The starting design was a nanobody modeled against a helix-turn-helix transcriptional regulator from Lactococcus, or possibly one domain of it. All structures here were computed, so every effect on binding is a prediction and not a measurement.

Target sequence: MESFSERLIYLRNSHNLTPKEVREAMELSPATYSRYEKGLRVPNNEMILNFAMFYEVSPMYMLGFSHLQNGEDFLLDVLEEIESEDTPEGLKAKYALKEYRKKFAE

Starting nanobody, numbered sequentially along the chain: DVQLQESGGGLVQAGGSLRLSCAASGSLSSMFNVGWWRQAPGKEREFVARIFYNGRITLADSVKGRFTISIDSAENTLALQMNRLKPEDTAVYYCFAQRGRSYWGQGTQVTVSS

The predicted pose of the binder on its target:
Amino acid sequence: MESFSERLIYLRNSHNLTPKEVREAMELSPATYSRYEKGLRVPNNEMILNFAMFYEVSPMYMLGFSHLQNGEDFLLDVLEEIESEDTPEGLKAKYALKEYRKKFAE
Amino acid sequence: DVQLQESGGGLVQAGGSLRLSCAASGSLSSMFNVGWWRQAPGKEREFVARIFYNGRITLADSVKGRFTISIDSAENTLALQMNRLKPEDTAVYYCFAQRGRSYWGQGTQVTVSS
Repeated sequence: MESFSERLIYLRNSHNLTPKEVREAMELSPATYSRYEKGLRVPNNEMILNFAMFYEVSPMYMLGFSHLQNGEDFLLDVLEEIESEDTPEGLKAKYALKEYRKKFAE
Repeated sequence: DVQLQESGGGLVQAGGSLRLSCAASGSLSSMFNVGWWRQAPGKEREFVARIFYNGRITLADSVKGRFTISIDSAENTLALQMNRLKPEDTAVYYCFAQRGRSYWGQGTQVTVSS
């Protein structure tokens, strides 16, 4: 799973933004923002939420609980992981994914 | 895409007041921040005031205590109340909204005569 700093750099580059543009939007000093991107400091939860809201991504993605930027993809990823298990929950997940794919497959 | 249109600029004597308004084509409440920047002739554009998605407000030191920023959610407009205006407040004022991408209005002229 990618680090927080790697996710931060990826999002900035994919939006074609400079470090200055992002740190000014966040009202961060150059030193503080640089430490976030270098992985030398992890922001608190409020700042993580600010980044998520700014980039329009799920807070779960920013926190590193999912590599998926939107919530539907996150839920599908969780179901796919569970479906590999030989458990009653795995069987339910297989069924749910099969019905979802049947209804929304294009 | 969000389109922004400023209004309310004009000529005013020092010590006077003006209220700027900015109409938006998209929901201002969905933005990460919304605010105002200004640019005087021959100078770089400078920050004036903004409201973040969580309601936090920041103002430039040069306008604290004189300017007030607000959103009218029902009308989907952003306002800047400017009191005790000084000649150094003379500038083109730009409405600004941001959510990753930045959106700017065309600007409205404010001229403060001494």

In CDR1, F32 lay against the target's helical residues A25, M26, N50, M53 and F54. In CDR2, R50, F52, R56 and T58 surrounded the target's loop residue E27, while Y53 reached target N50 and M53. In CDR3, Q98 and G100 met target F54, and R99 paired with target E56. Each variant was compared with the template, the best design up to that point.

## Variant 1: R50->H

R50->H in CDR2 was predicted to weaken binding sharply. The arginine had formed a salt bridge with target E27 and a hydrogen bond to the backbone of target E24. Histidine, shorter and mostly neutral, probably could not replace these, and the variant had no reliable pose.

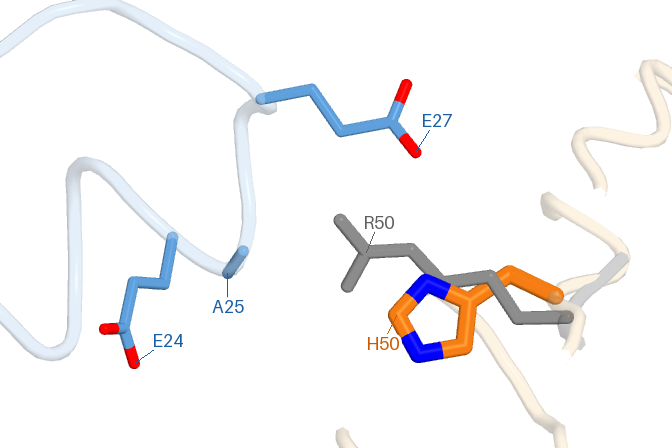
R50->H near target E24, A25 and E27, with the old side chain gray, the new one orange and target residues blue. In every panel, a dashed line is a polar contact in that particular model; the description keeps to bonds found in a majority of the models.

## Variant 2: G100->E

A large predicted loss of binding followed G100->E in CDR3. Glycine had made a backbone-to-backbone hydrogen bond with target F54. The variant could not be placed with confidence, perhaps because it brought a negative charge near target E56.

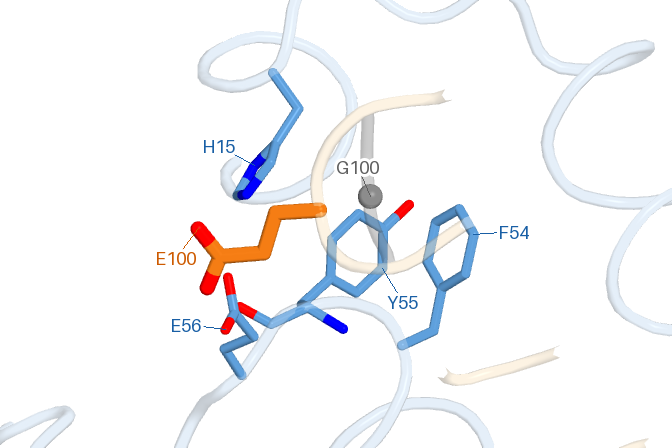
G100->E laid onto the earlier design's pose, near target H15, F54, Y55 and E56.

## Variant 3: F52->Y and G100->N

Together, F52->Y and G100->N were predicted to strengthen binding. Y52 still rested on target E27, and its hydroxyl allowed new hydrogen bonds to that residue and the backbone of target A25. N100 hydrogen-bonded to the backbone of target F54 and added packing against target H15 and F54. Either replacement could have contributed, and both entered the template.

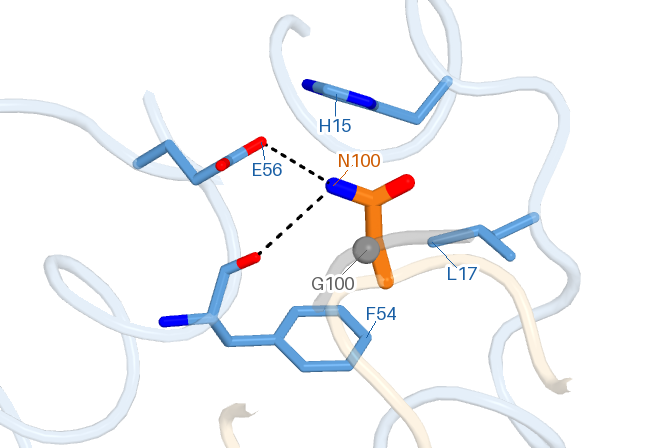
G100->N near target H15, L17, F54 and E56.

## Variant 4: R99->D

R99->D was predicted to weaken binding severely. It put a negative charge where CDR3 had formed a salt bridge with target E56, probably turning attraction into repulsion. No dependable pose emerged.

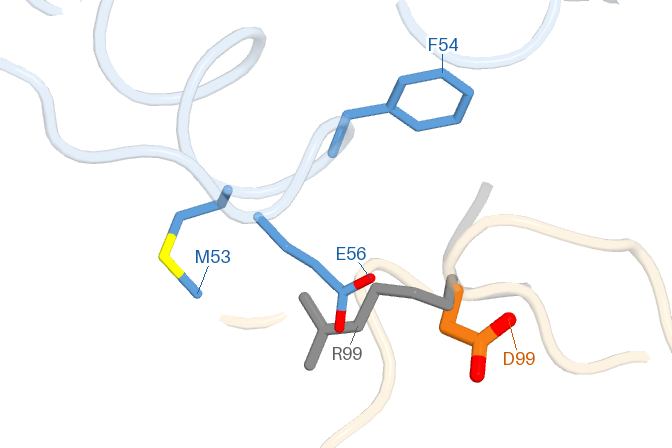
R99->D laid onto the earlier design's pose, near target M53, F54 and E56.

## Variant 5: N100->P

With N100->P, binding was predicted to strengthen. Proline gave up the hydrogen bond to target F54 but extended the packing from target H15 and F54 to L17 and Y55. The binder's R99 also gained contact with target M53. A compact, rigid ring seemed to suit this largely nonpolar patch, and the variant became the template.

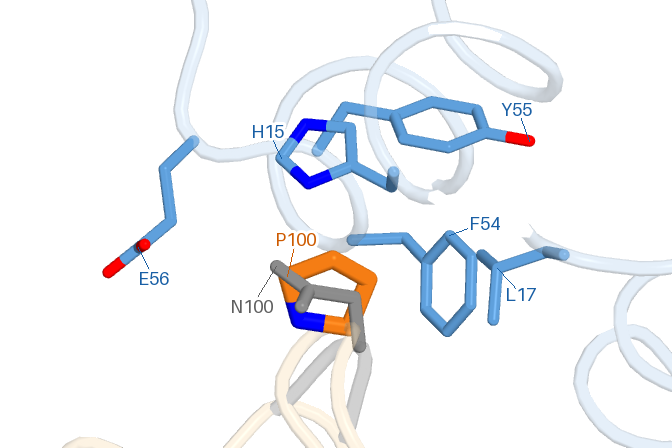
N100->P near target H15, L17, F54, Y55 and E56.

## Variant 6: F32->I and T58->F

Combining F32->I with T58->F was predicted to weaken binding greatly. The first removed the aromatic ring lying across the target's helices, and the second removed a hydroxyl bonded to target E27. With no trustworthy pose, their effects could not be separated.

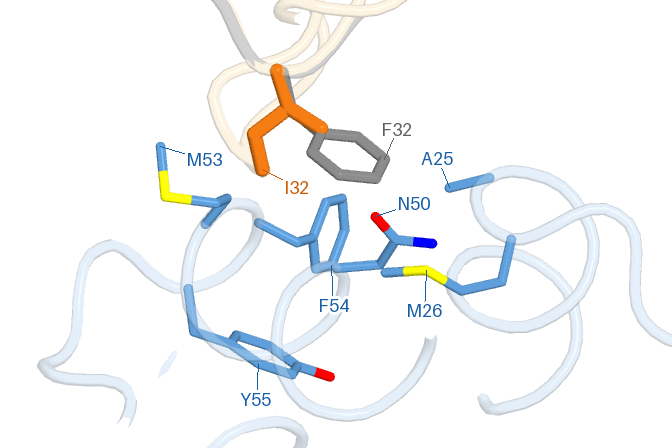
F32->I laid onto the earlier design's pose, near target A25, M26, N50, M53, F54 and Y55.

## Variant 7: Y53->E

Predicted binding fell steeply with Y53->E in CDR2. Tyrosine had hydrogen-bonded to target N50 and packed against it and target M53, whereas glutamate only grazed the methionine. The binder's F32 also lost contact with target N50, and its R99 with target M53. A carboxylate was probably a poor partner for that nonpolar side chain.

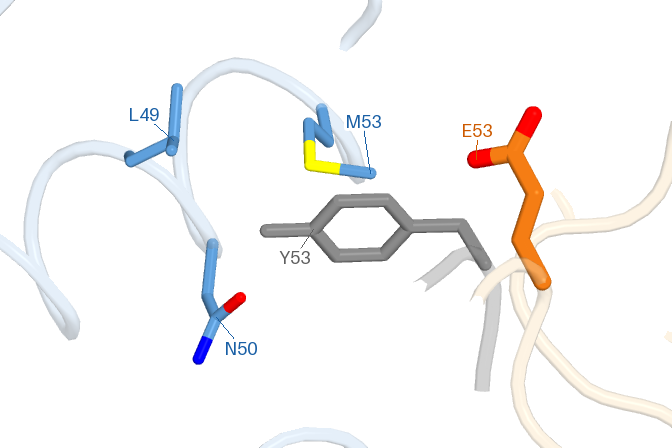
Y53->E near target L49, N50 and M53.

## Variant 8: Y53->L

Y53->L was also predicted to weaken binding substantially. Leucine kept the packing on target M53 but made no contact with target N50. Again the binder's F32 lost target N50, and its R99 lost target M53. Hydrophobicity alone thus seemed insufficient without tyrosine's reach and hydroxyl.

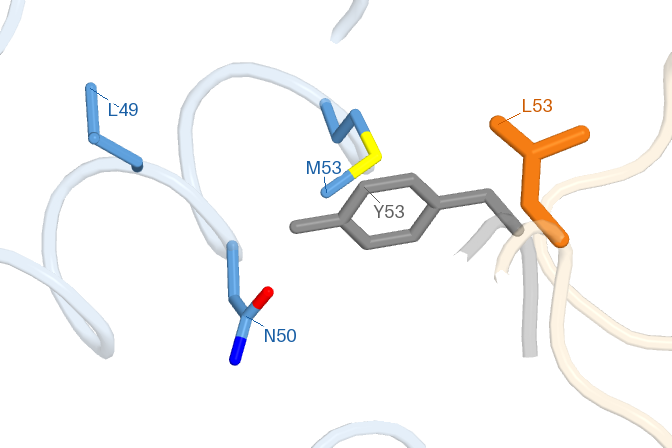
Y53->L near target L49, N50 and M53.

## Variant 9: Y52->R and Y53->I

The pair Y52->R and Y53->I was predicted to weaken binding by a wide margin. R52 hydrogen-bonded to the backbone of target A25 and M26 but lost tyrosine's bond to target E27. I53 touched only target M53. The binder's N33 gained a bond to target A25, while its F32, R50 and T58 each lost a contact. Losing Y53 may have been enough, so arginine's own effect remained unclear.

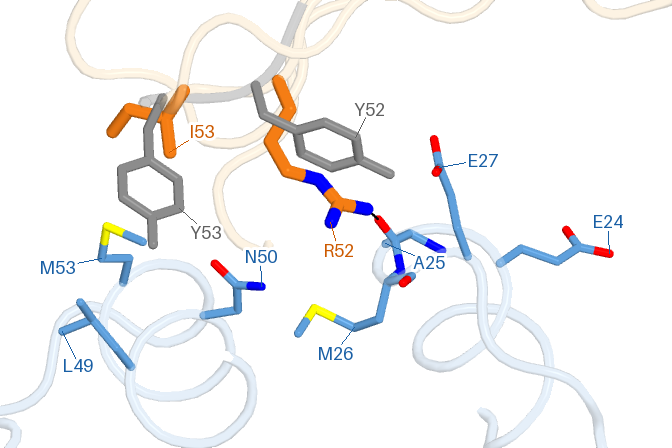
Y52->R and Y53->I near target A25, M26, E27, N50 and M53.

## Variant 10: T58->Q and R99->F

For T58->Q with R99->F, the prediction was much weaker binding. T58 had bonded to target E27, and R99 in the template engaged both target E56 and the backbone of target M53. Phenylalanine can supply neither of arginine's polar interactions, but the pose was too uncertain to apportion the loss.

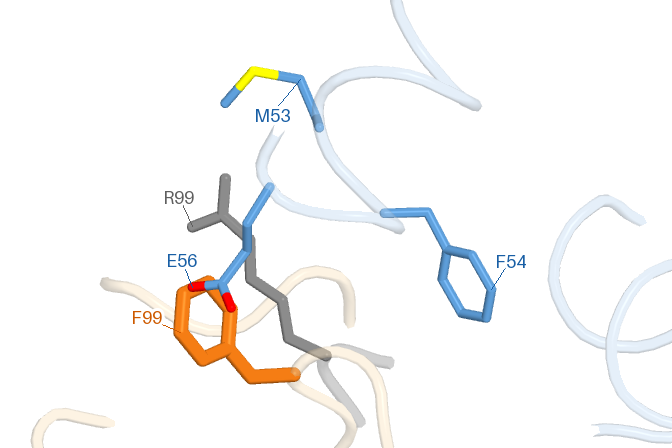
R99->F laid onto the earlier design's pose, near target M53, F54 and E56.

## Variant 11: R56->K and P100->G

R56->K and P100->G together were predicted to weaken binding considerably. Lysine preserved the salt bridge to target E27. Glycine regained its backbone bond to target F54 but lost all of proline's packing, and the binder's R99 let go of target M53. The contacts pointed toward position 100, though neither replacement was tested alone.

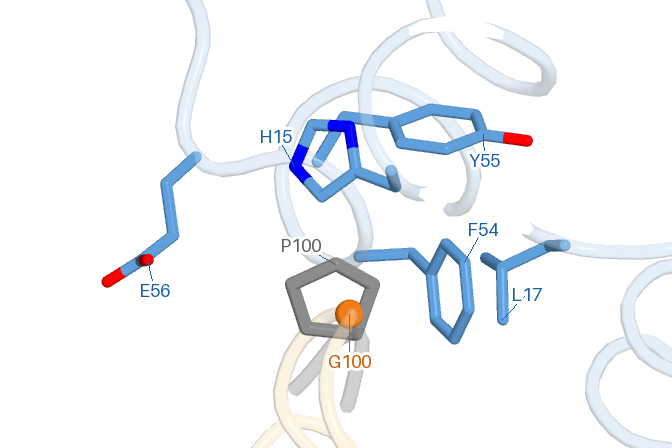
P100->G near target H15, L17, F54, Y55 and E56.

## Variant 12: F32->Y

F32->Y in CDR1 left predicted binding essentially unchanged. Tyrosine stayed against target M26, N50, M53 and F54, lost A25, and found no hydrogen bond for its hydroxyl. The aromatic ring appeared to do the work, and the template kept F32.

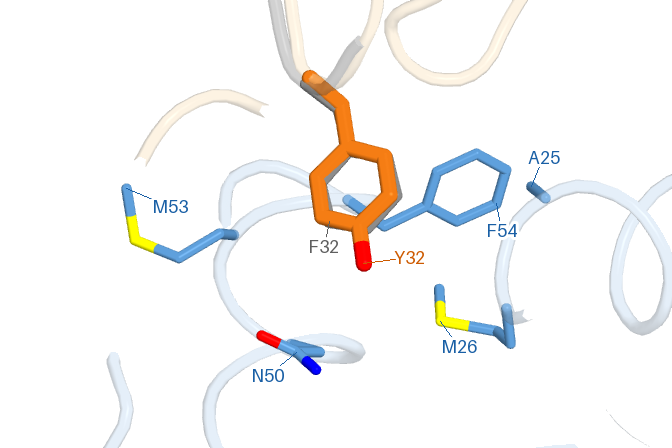
F32->Y near target A25, M26, N50, M53 and F54.

## Variant 13: P100->Y

P100->Y was predicted to weaken binding markedly. Tyrosine packed on target H15, F54, Y55 and E56 and made the backbone bond to F54, but missed L17. The binder's R99 lost target M53, and its R50 lost the bond to target E24. The bulky ring may have shifted the nanobody, costing contacts elsewhere.

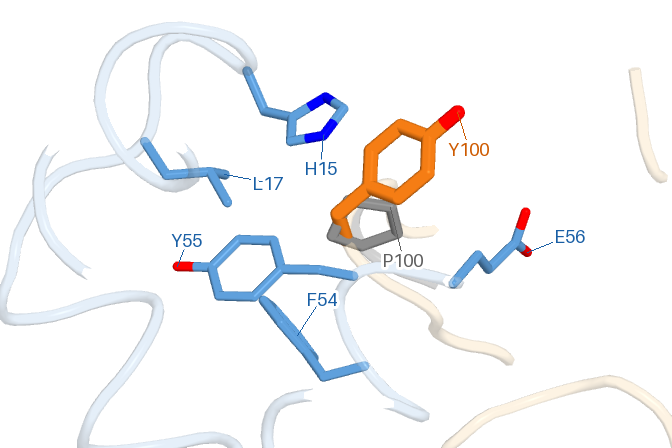
P100->Y near target H15, L17, F54, Y55 and E56.

## Variant 14: R99->Y

Binding was predicted to weaken drastically with R99->Y. Tyrosine merely brushed target F54 and E56, losing the salt bridge and the hold on target M53. As with aspartate and phenylalanine, the result suggested a need for a long, positive side chain.

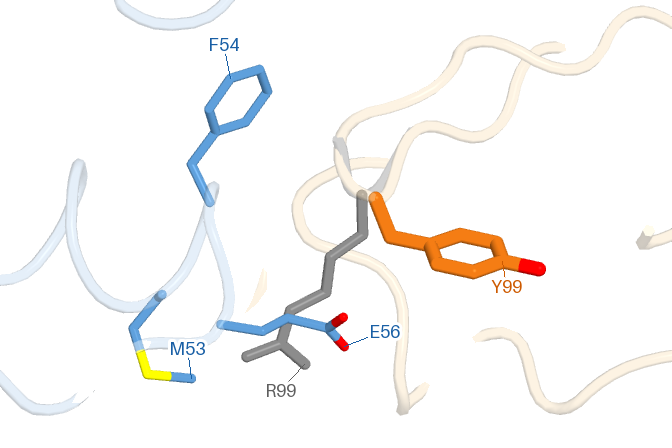
R99->Y near target M53, F54 and E56.

## Variant 15: Y52->N and P100->S

Y52->N with P100->S was predicted to weaken binding heavily. N52 made no lasting target contact, probably being too short. S100 hydrogen-bonded to target H15 and F54 but missed L17 and Y55. The binder's N33 gained a bond to target A25, while its R50, T58 and R99 each lost an interaction. Either replacement could have been costly.

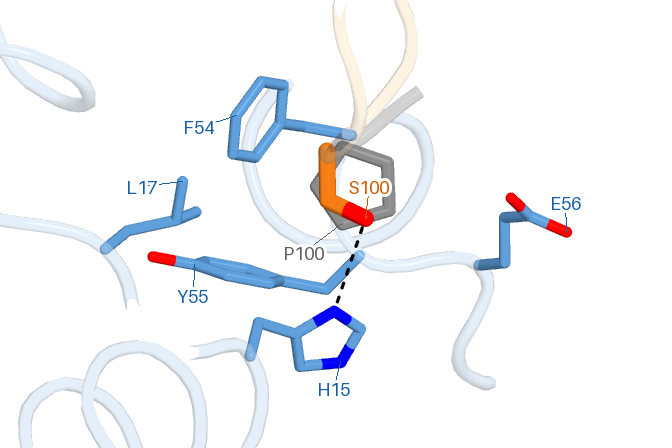
P100->S near target H15, L17, F54, Y55 and E56.

## Variant 16: R50->N and T58->N

The CDR2 replacements R50->N and T58->N were predicted to weaken binding. The binder's new N50 lost arginine's hold on target E24 and E27, while N58 kept a hydrogen bond to target E27 without threonine's packing. The lost salt bridge was a plausible cause, but the contacts did not explain why this pair cost less than R50->H.

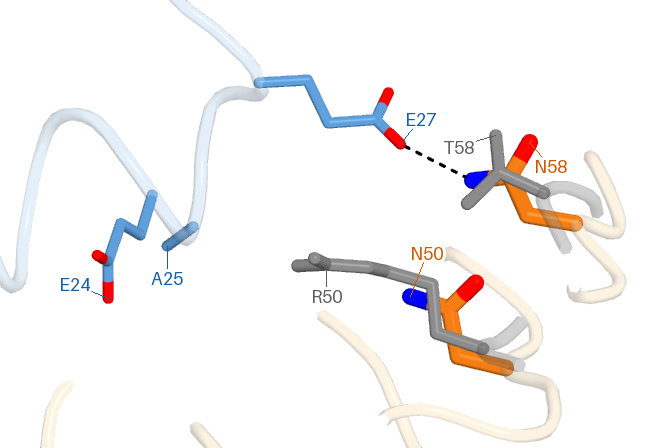
R50->N and T58->N near target E24, A25 and E27.

## Variant 17: Y52->F and P100->S

Weaker binding was predicted for Y52->F with P100->S. F52 still packed on target E27 but lost both hydrogen bonds. S100 again missed target L17 and Y55, and the binder's R99 lost target M53. The decline was milder than in variant 15, which differed only in having N52, suggesting that the ring at 52 helped even without a hydroxyl.

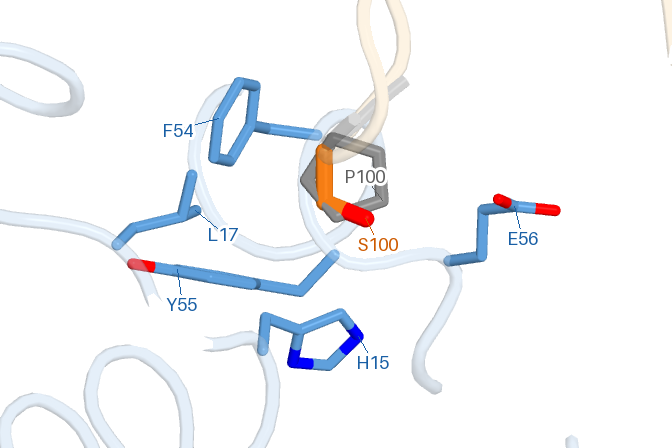
P100->S near target H15, L17, F54, Y55 and E56.

## The final design

Variant 5 was the best overall, carrying F52->Y and G100->P relative to the start. It was predicted to bind much more strongly than the starting design, with a confidently modeled interface.

Final nanobody: DVQLQESGGGLVQAGGSLRLSCAASGSLSSMFNVGWWRQAPGKEREFVARIYYNGRITLADSVKGRFTISIDSAENTLALQMNRLKPEDTAVYYCFAQRPRSYWGQGTQVTVSS

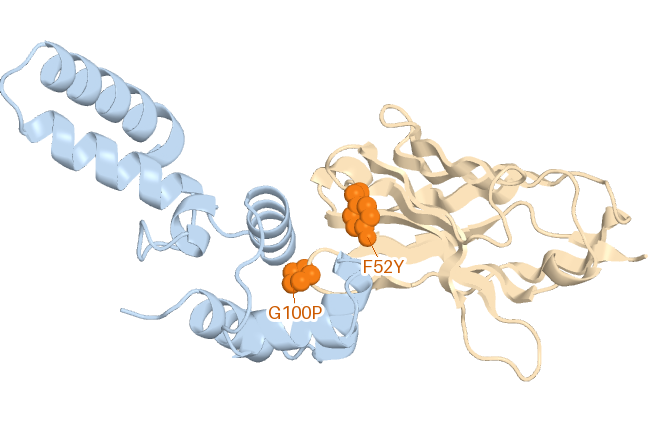
The final complex, with the target pale blue, the binder pale orange and side chains that differ from the start as orange spheres.

## What the target wants

Around target E27, the predictions favored positive charge and hydrogen-bond donors, supplied by the binder's R50, Y52, R56 and T58, although only R50 was replaced on its own. On the target's helices, they favored an aromatic ring at binder position 32, either phenylalanine or tyrosine, and tyrosine at 53 to engage both target N50 and M53.

In CDR3, where Q98 rested untested on target F54, they favored arginine at 99 for target E56 and M53. At 100 they favored proline, whose fit against target H15, L17, F54 and Y55 seemed worth more than a backbone hydrogen bond.

The predictions disfavored acidic residues at binder positions 53, 99 and 100, aliphatic substitutes for Y53, a large ring at 100, and giving up the arginine at 50 or 99.